Student: The target is the YopN chaperone SycN-like protein from Hahella: MMQDAAVHLTITEFLQQLGFADFIWRGEPLTLAFERSGTLMIEPHEQGLLLVRLQEISEYDCADLIPKALRAVHYDQPLPLRAHTGMKGASQLAFIVALSRQQLSIAGLNEALGVLDYLHQQLNQ

The starting antibody Fv, with its heavy (HC) and light (LC) chains each numbered sequentially, is: VH: EVQLVESGGGLIQPGGSLRLSCAASGFTVKNNLVSWVRQAPGKGLEWVSVIAKKGAAIYADSVKGRFTISRDNSKNTLYLQMSSLRAEDTAVYYCARSEKRALAYWGQGTMVTVSS VL: DIQMTQSPFTLSASVGDRVTITCRASQSIGNYLNWYQQKPGKAPKLLIYAASKLASGVPSRFSGSESGTDFTLTISSLQPEDFATYYCQQTFVTPRTFGQGTKVEIK

Predicted structure:
Amino acid sequence: MMQDAAVHLTITEFLQQLGFADFIWRGEPLTLAFERSGTLMIEPHEQGLLLVRLQEISEYDCADLIPKALRAVHYDQPLPLRAHTGMKGASQLAFIVALSRQQLSIAGLNEALGVLDYLHQQLNQ
Amino acid sequence: EVQLVESGGGLIQPGGSLRLSCAASGFTVKNNLVSWVRQAPGKGLEWVSVIAKKGAAIYADSVKGRFTISRDNSKNTLYLQMSSLRAEDTAVYYCARSEKRALAYWGQGTMVTVSS
Amino acid sequence: DIQMTQSPFTLSASVGDRVTITCRASQSIGNYLNWYQQKPGKAPKLLIYAASKLASGVPSRFSGSESGTDFTLTISSLQPEDFATYYCQQTFVTPRTFGQGTKVEIK
């Protein structure tokens, strides 16, 4: 169970910065939808958090986009955080960043979100 | 005076789409937490969705992927775009403004009926 | 999800009676509980927030209390305008779930 008070406080502060002023995060899986940026999932896992960005892709674009995504997350890319990619279902491409407990601060969270935004932009070129 | 007025309800077939509006006055939608809450006939209340100040939204699992909350700040109006509608989505839909973790201000609701 | 179980489901009472409605949370929720009143054909109205604090304009005959995971709404002397359905709601975690309601009727 995600019982770490510091982790809970960090995510609660993040929600407050987004404008969810009267919400407190207590370790439940959370899905946030953004108007232009798709969906962000925040999920606890044994050693910290998973941040998953989901974006809808068309069936006709898969042949181009999946290799680009695999290339963009390749371990030799100069990313400040390790990222992963995969498909959720038939039509949602995921980018995933895992944060350890030591990396979990507002600054670490914003860096992870920046990586996810950068990866998203790489697919739109 | 704070007011919320919902509109856009009606009769729709399963699988259809419908957009609800919530016109606000006496406060700005942009600066407040405003939610959709629904009530099936003869049943209790169910929270549906909330949109935050910077435009991020949270949805109930029962509507995730089918409903989209949005707003037009120039019209001070909240929207709920509903798609892939099901019979269990039949309800009165209310918009409500949060204050101190409570839904302190409610509209009068708009009825959505999804009938095969 | 946190389940909110209200009892009784329906309550018959006379004007002047002391009425007590109970709401039980499936886990600890602190004082993050609200009570709403709903009359037929109308939107809900906030009565009590933070388990025990009266909302603006709510008569003092309404009160709320908590003991562990049990929450109580009390109407000290039922008035004709108090015949309605009452809902509790937890705001401890998302989703902010409601109880199923308690209808207060004339006996």
């Amino acid at each position: 169970m995600m019982q770490d008070a510091a982790v809970h406080l960090t995510i609660t502060e993040f929600l407050q910065q987004l404008g969810f002023a009267d919400f407190i995060w207590r370790g439940e899986p959370l899905t946030l939808a953004f108007e232009r940026s798709g969906t962000l999932m925040i999920e606890p896992h044994e050693q910290g958090l998973l941040l998953v960005r989901l974006q809808e892709i068309s069936e006709y674009d898969c042949a181009d986009l999946i290799p680009k995504a695999l290339r963009a997350v390749h371990y030799d890319q100069p990313l400040p955080l390790r990222a992963h990619t995969g498909m959720k279902g038939a039509s949602q491409l995921a980018f995933i960043v895992a944060l350890s407990r030591q990396q979990l601060s507002i600054a670490g969270l914003n860096e992870a979100l920046g990586v996810l935004d950068y990866l998203h932009q790489q697919l739109n070129q | 005076e704070v007011q919320l007025v919902e509109s856009g309800g009606g009769l729709i077939q399963p699988g259809g789409s419908l957009r609800l509006s919530c016109a606000a006055s006496g406060f700005t939608v942009k600066n407040n937490l405003v939610s959709w809450v629904r009530q099936a006939p003869g049943k209790g209340l169910e929270w549906v969705s909330v949109i935050a100040k910077k435009g991020a939204a949270i949805y109930a699992d029962s509507v995730k992927g089918r409903f989209t909350i949005s707003r037009d700040n120039s019209k001070n109006t909240l929207y709920l775009q509903m798609s892939s509608l099901r019979a269990e989505d039949t309800a009165v839909y209310y918009c409500a403004r949060s204050e101190k973790r409570a839904l302190a201000y409610w509209g009068q609701g708009t009825m959505v009926t999804v009938s095969s | 999800d946190i389940q909110m179980t209200q009892s009784p489901f329906t309550l018959s009472a006379s004007v002047g009676d002391r009425v007590t409605i109970t709401c039980r949370a499936s886990q600890s929720i602190g004082n993050y509980l609200n009570w709403y009143q709903q009359k037929p054909g109308k939107a809900p109205k906030l009565l009590i927030y933070a388990a025990s604090k009266l909302a603006s304009g709510v008569p003092s005959r309404f009160s709320g209390s908590e003991s562990g995971t049990d929450f109580t709404l009390t109407i000290s002397s039922l008035q004709p305008e108090d015949f309605a359905t009452y809902y509790c709601q937890q705001t401890f975690v998302t989703p902010r779930t409601f109880g199923q309601g308690t209808k207060v009727e004339i006996k």

Tutor: Every structure and outcome here is a prediction, with no measured affinity behind it.

Student: What happens with HC Ala52Tyr, HC Ser98Phe and LC Val93Ile?

Tutor: Predicted binding is much weaker, and the variant cannot be placed reliably on the target. In the starting template, HC Ala52 in CDR-H2 rests against target Gly19 and Phe20, HC Ser98 grazes target Asp22, and LC Val93 lies against target Arg26. All three side chains grow, so crowding is plausible, but no single mutation can be blamed.

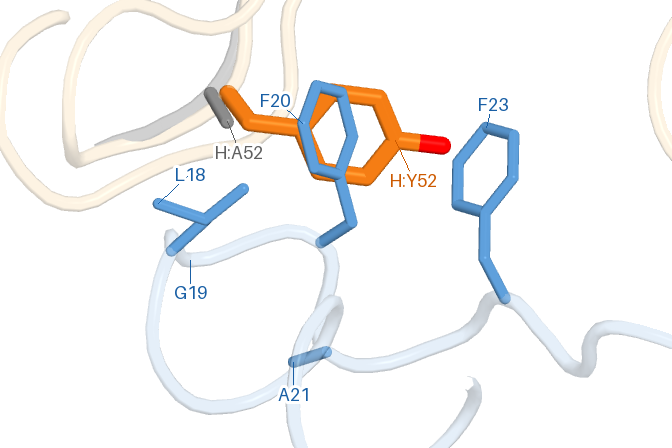
HC Ala52Tyr is laid onto the template's pose near target Gly19 and Phe20, with the old side chain gray, the new one orange and target residues blue. These views use one predicted model apiece and draw its polar contacts as dashes; the discussion ignores those that don't recur across predictions.

Student: And HC Ala56Glu with HC Arg101Tyr?

Tutor: The pair is predicted to be strongly deleterious, leaving no trustworthy pose. HC Ala56 sits against target Phe20 and Phe34, an oily setting that probably suits a carboxylate poorly. HC Arg101 in CDR-H3 hydrogen-bonds with target Asp22, and tyrosine removes the positive charge beside that acid. Either could matter.

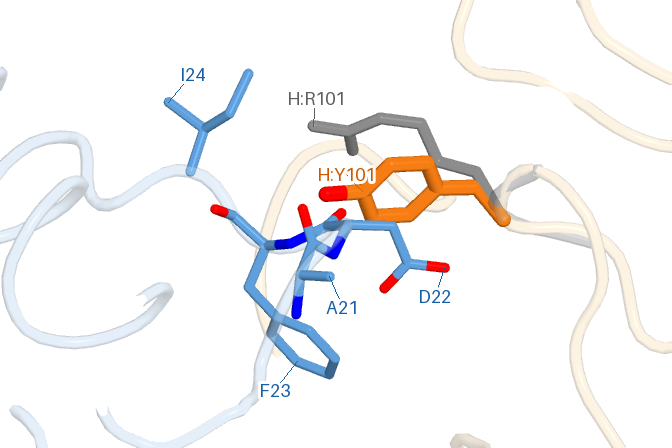
HC Arg101Tyr is overlaid on the template's pose beside target Asp22 and Phe23.

Student: How about HC Lys53Thr and HC Ala56Val?

Tutor: Predicted affinity is higher, and this variant becomes the template. HC Val56 keeps alanine's contacts with target Phe20 and Phe34 and also reaches Leu18 and Leu32. HC residue 53 only skims target Leu18 and Gly19, before and after. Fuller hydrophobic packing by valine is the likelier explanation, though the mutations arrive together.

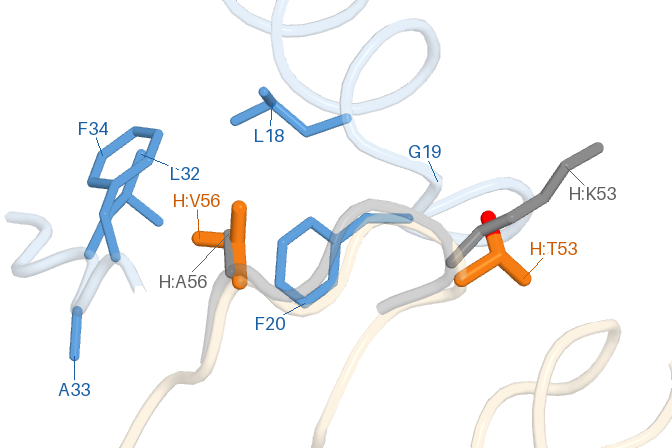
HC Ala56Val and HC Lys53Thr are shown with target Leu18, Gly19, Phe20, Leu32 and Phe34.

Student: What about HC Ala52Tyr with LC Tyr32Trp?

Tutor: This is expected to be a much weaker binder, and its position on the target is uncertain. LC Tyr32 in CDR-L1 has only glancing contact with target Ile24 and Arg26. HC Tyr52 has now appeared in two such variants with different partners, which suggests its ring does not fit against target Gly19 and Phe20.

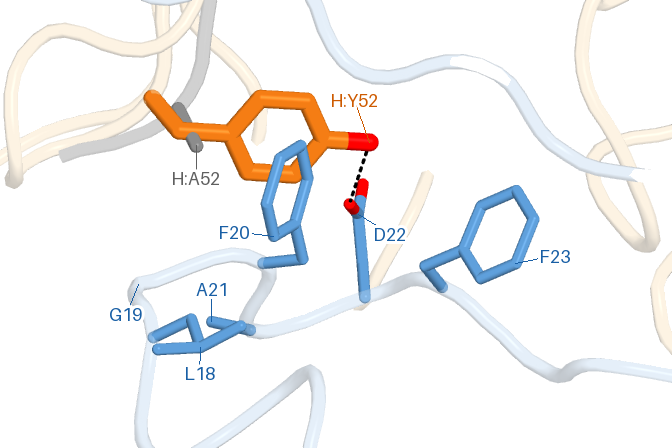
HC Ala52Tyr appears next to target Leu18, Gly19 and Phe20.

Student: Next, HC Ala52Asp and HC Tyr59Ser?

Tutor: Predicted affinity is far lower, with no dependable model of the complex. Aspartate is much smaller than tyrosine, but at HC 52 it would press a charge against target Gly19 and Phe20, which offer no countercharge. Serine at HC 59 also removes the ring that lies on target Ala33. The two costs cannot be separated.

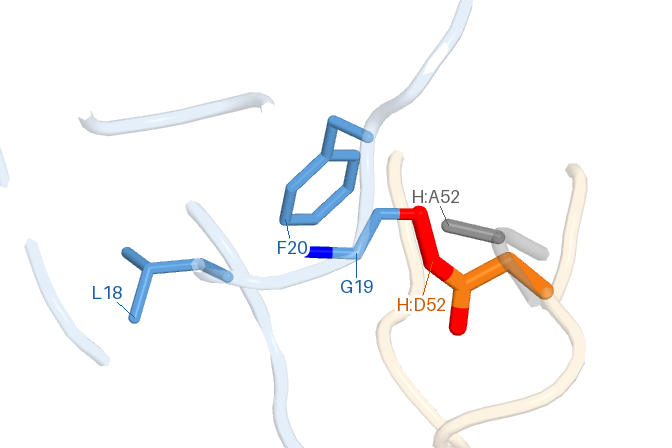
HC Ala52Asp is drawn with target Leu18, Gly19 and Phe20.

Student: What do HC Leu33Phe, HC Ser98Gly and LC Tyr32Asn do?

Tutor: They are predicted to be highly deleterious together, and no convincing pose emerges. HC Leu33 in CDR-H1 nestles against target Phe20 and Phe23, where a larger, rigid ring may not fit. HC Ser98 and LC Tyr32 hardly reach the target, though changing them could alter how their loops sit.

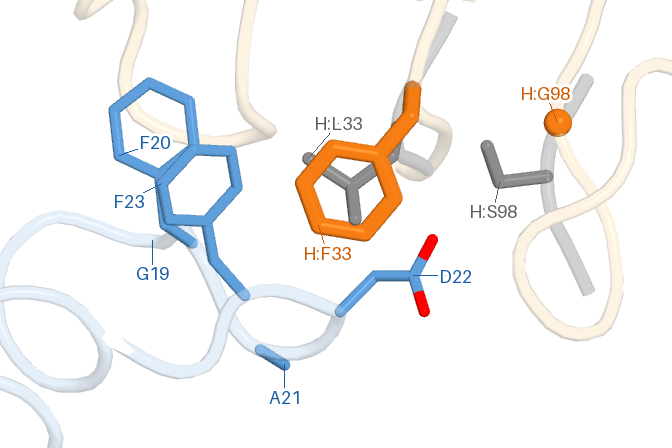
HC Leu33Phe and HC Ser98Gly are shown near target Phe20, Asp22 and Phe23.

Student: And HC Arg101Gly with LC Phe92Gly?

Tutor: Predicted binding is stronger, so both mutations join the template. HC Gly101 keeps the backbone hydrogen bond to target Asp22, while losing arginine's packing and its bond to that residue's backbone. LC Gly92 in CDR-L3 gives up phenylalanine's packing and backbone hydrogen bond with target Arg26.

Elsewhere, HC Val50 now meets target Phe23 and LC Ser28 hydrogen-bonds to target Arg26, while HC Lys64 loses a hydrogen bond to target Thr31. Removing bulk may let the antibody settle differently, but the contacts alone do not clearly explain the gain.

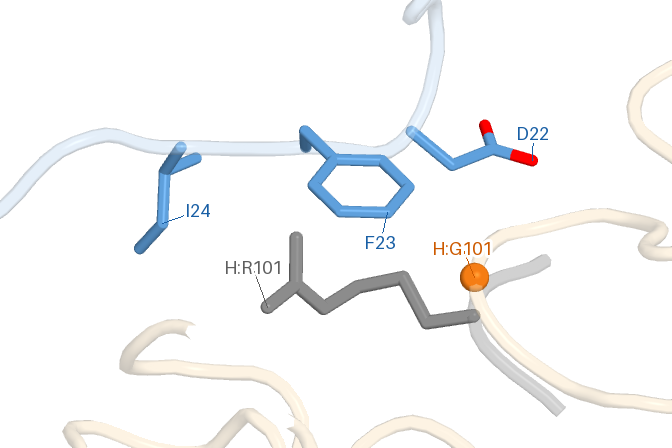
HC Arg101Gly is seen beside target Asp22, Phe23 and Ile24.

Student: What follows from HC Ser98Tyr and LC Gly92Tyr?

Tutor: The variant is expected to be a far weaker binder. LC Tyr92 restores the packing and backbone hydrogen bond with target Arg26, and HC Tyr98 brushes target Phe23 instead of Asp22. However, the pose shifts: LC Ser28 loses its bond to target Arg26, and LC Thr94 no longer packs against target Leu30. The added rings may gain a local contact at the expense of the wider fit.

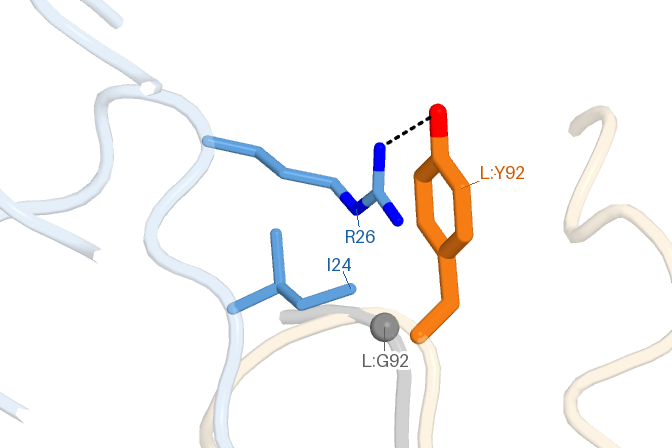
LC Gly92Tyr is shown with target Ile24 and Arg26.

Student: How do HC Leu33Ile, HC Ala52Ser and HC Lys100Ser fare?

Tutor: The combination is predicted to be beneficial and becomes the template. HC Ser52 keeps alanine's packing on target Gly19 and Phe20 and adds a hydrogen bond to the backbone of target Leu18. HC Ile33 holds target Phe20 but lets go of Phe23, and HC 100 makes no persistent contact either way.

Nearby, HC Thr53 gains hydrogen bonds to the backbone of target Gly19, and HC Lys54 now leans on that glycine. Target Leu18 loses its backbone bond with HC Lys54 and its packing with HC Val56. A small, neutral hydroxyl at HC 52 seems suited to this exposed backbone, though its contribution is not isolated.

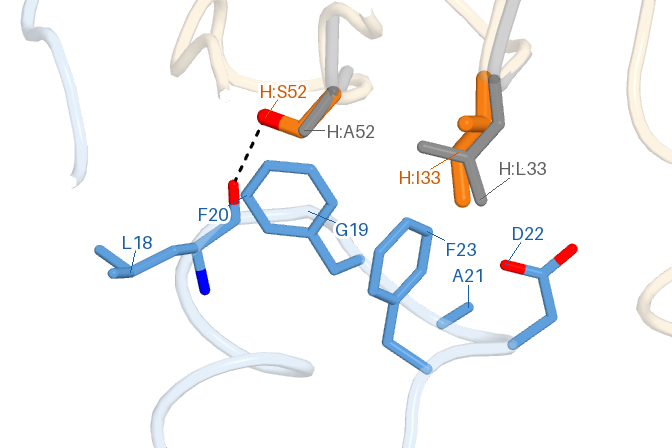
HC Leu33Ile and HC Ala52Ser are drawn with target Leu18, Gly19, Phe20 and Phe23.

Student: What about HC Thr53His, LC Ile29Ser and LC Thr94Arg?

Tutor: Predicted affinity is much lower. HC His53 touches target Gly19 without threonine's hydrogen bonds. LC Arg94 still lies against target Glu28, but loses the backbone bond to it and the packing on Leu30, and forms no salt bridge despite the opposite charge. LC 29 stays at the fringe of target Arg26.

LC Ser28 and LC Val93 also lose target Arg26, and HC Tyr59 leaves target Ala33. New packing of LC Ile2 on target Arg26 and LC Val93 on target Phe23 apparently cannot compensate.

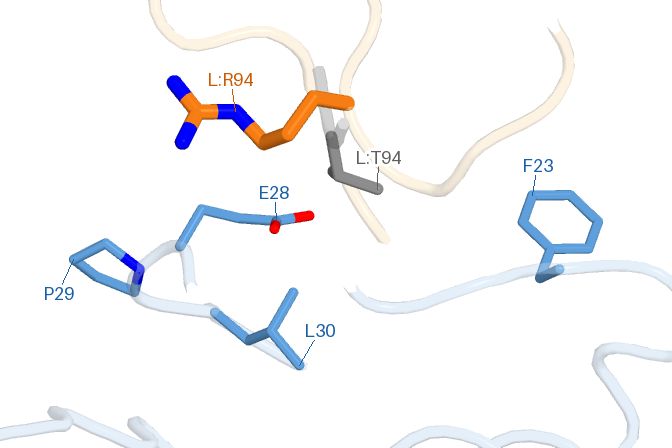
LC Thr94Arg appears with target Phe23, Glu28 and Leu30.

Student: And HC Ser52Asp, HC Ile58Arg and LC Ser28Val?

Tutor: Binding is predicted to be far weaker, with no reliable placement. HC Ile58 packs against target Phe20 and Leu32, so arginine would bring a charge onto a hydrophobic patch. HC Asp52 could not donate serine's hydrogen bond to the backbone of target Leu18, and LC Val28 has no hydroxyl for target Arg26. Any of these might contribute.

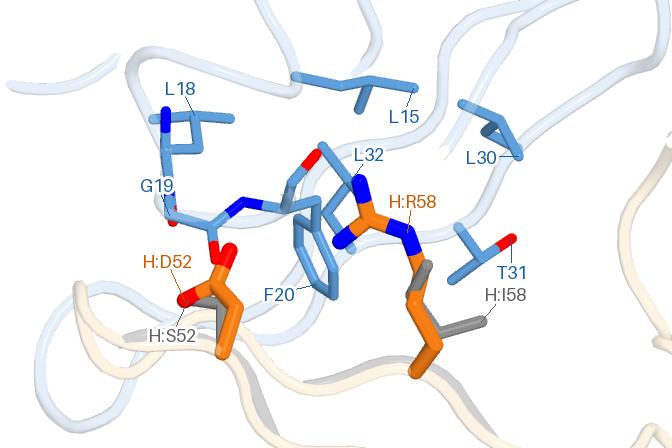
HC Ile58Arg and HC Ser52Asp are superimposed on the template's pose near target Leu18, Phe20 and Leu32.

Student: What happens with HC Val50Gln and HC Tyr59Lys?

Tutor: Expect a much weaker binder. HC Gln50 trades valine's packing on target Phe23 for a hydrogen bond to target Asp22, and HC Lys59 loses tyrosine's contact with target Ala33. HC Thr53 and HC Lys54 also lose their hold on target Gly19. One new polar contact seems a poor exchange for all that.

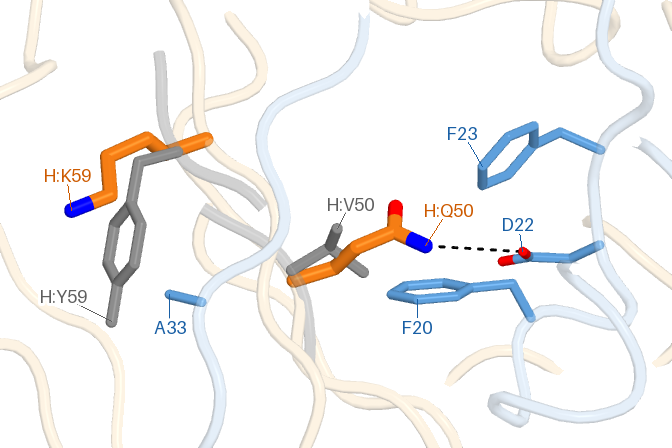
HC Val50Gln and HC Tyr59Lys are shown with target Asp22, Phe23 and Ala33.

Student: How about HC Gly55Glu, HC Gly101Arg and LC Arg96Lys?

Tutor: This set is predicted to be about neutral, so the template stays. HC Arg101 regains its packing and extra hydrogen bond with target Asp22. LC Lys96 still touches target Phe23, but loses arginine's salt bridge and hydrogen bond with target Asp22. HC Glu55 puts a negative charge near target Glu35. Gains and losses may cancel, or each may be small, so glycine is not clearly required at HC 101.

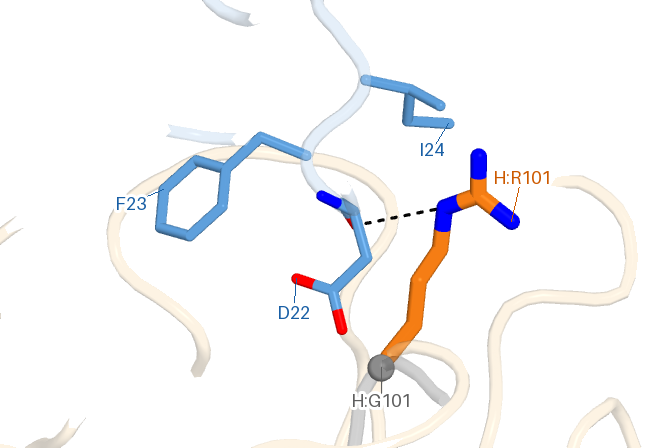
HC Gly101Arg is drawn next to target Asp22, Phe23 and Ile24.

Student: And HC Ser52Asp with HC Thr53Ala and HC Tyr59Phe?

Tutor: Predicted affinity falls sharply, and the pose is unresolved. HC Ala53 lacks the hydroxyl that bonds to the backbone of target Gly19, while HC Phe59 keeps a ring that could still lie on target Ala33. Suspicion falls mainly on HC Asp52, since every variant carrying it loses a credible pose.

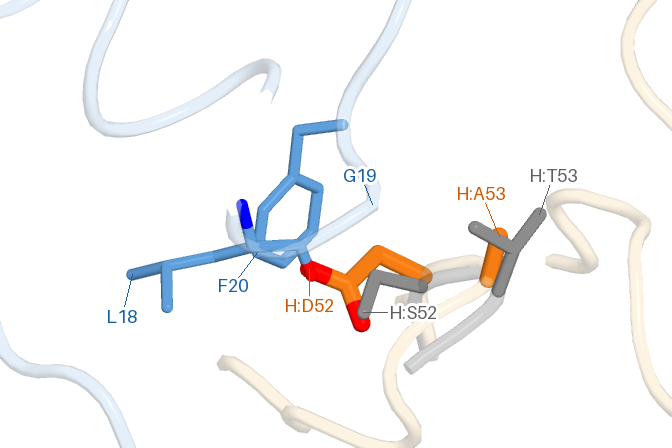
HC Ser52Asp and HC Thr53Ala are laid onto the template's pose by target Leu18, Gly19 and Phe20.

Student: What about HC Ser52Tyr and LC Gly92Ser?

Tutor: Predicted binding is much weaker, again without a well-defined complex. LC Gly92 only skirts target Ile24 and Arg26, and serine is a modest addition there. HC Tyr52 replaces the compact hydrogen bond donor beside target Leu18 with a bulky ring, and the result matches its earlier appearances.

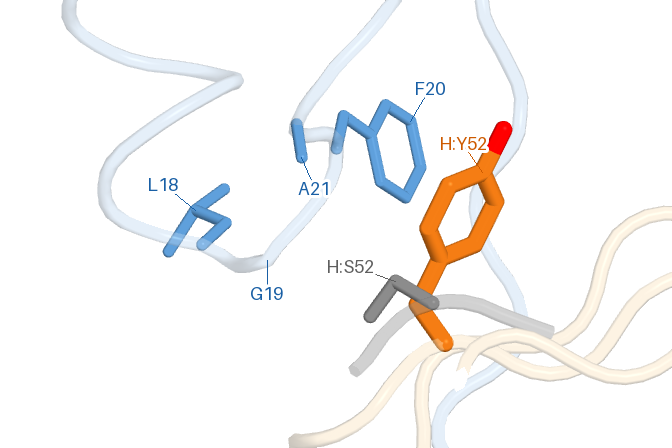
HC Ser52Tyr is shown against target Leu18, Gly19 and Phe20.

Student: Which design comes out best overall?

Tutor: The template carrying HC Leu33Ile, Ala52Ser, Lys53Thr, Ala56Val, Lys100Ser and Arg101Gly, plus LC Phe92Gly. Its predicted binding is far stronger than the starting antibody's, and its interface is modelled with confidence.

Its sequence is: VH: EVQLVESGGGLIQPGGSLRLSCAASGFTVKNNIVSWVRQAPGKGLEWVSVISTKGVAIYADSVKGRFTISRDNSKNTLYLQMSSLRAEDTAVYYCARSESGALAYWGQGTMVTVSS VL: DIQMTQSPFTLSASVGDRVTITCRASQSIGNYLNWYQQKPGKAPKLLIYAASKLASGVPSRFSGSESGTDFTLTISSLQPEDFATYYCQQTGVTPRTFGQGTKVEIK

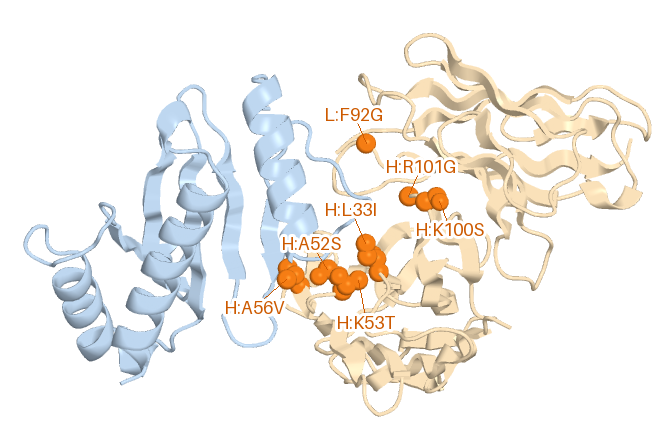
The whole final complex has the target in pale blue and the antibody in pale orange, with side chains that differ from the start as orange spheres.

Student: So what does this target want from a binder?

Tutor: The predictions favor compact hydrophobic side chains around its aromatic patch: HC Ile33, Val56 and Ile58 on target Phe20 and its neighbors, and HC Val50 on target Phe23. They favor small hydroxyl residues at HC 52 and 53, bonding to the backbone of target Leu18 and Gly19. HC Ala57 pairs with the backbone of target Ala33, with HC Tyr59 packed alongside.

Target Asp22 is met by LC Arg96 and the backbone of HC 101, where glycine suffices. LC Ser28 and Val93 hold target Arg26, LC Thr94 covers target Glu28 and Leu30, and glycine appears to suit LC 92.

The clearest things to avoid are tyrosine and aspartate at HC 52. More tentatively, since mutations always come in groups, the predictions disfavor charges at HC 56 and 58, a ring at HC 33, and replacing HC Tyr59, HC Ser98 or LC Thr94.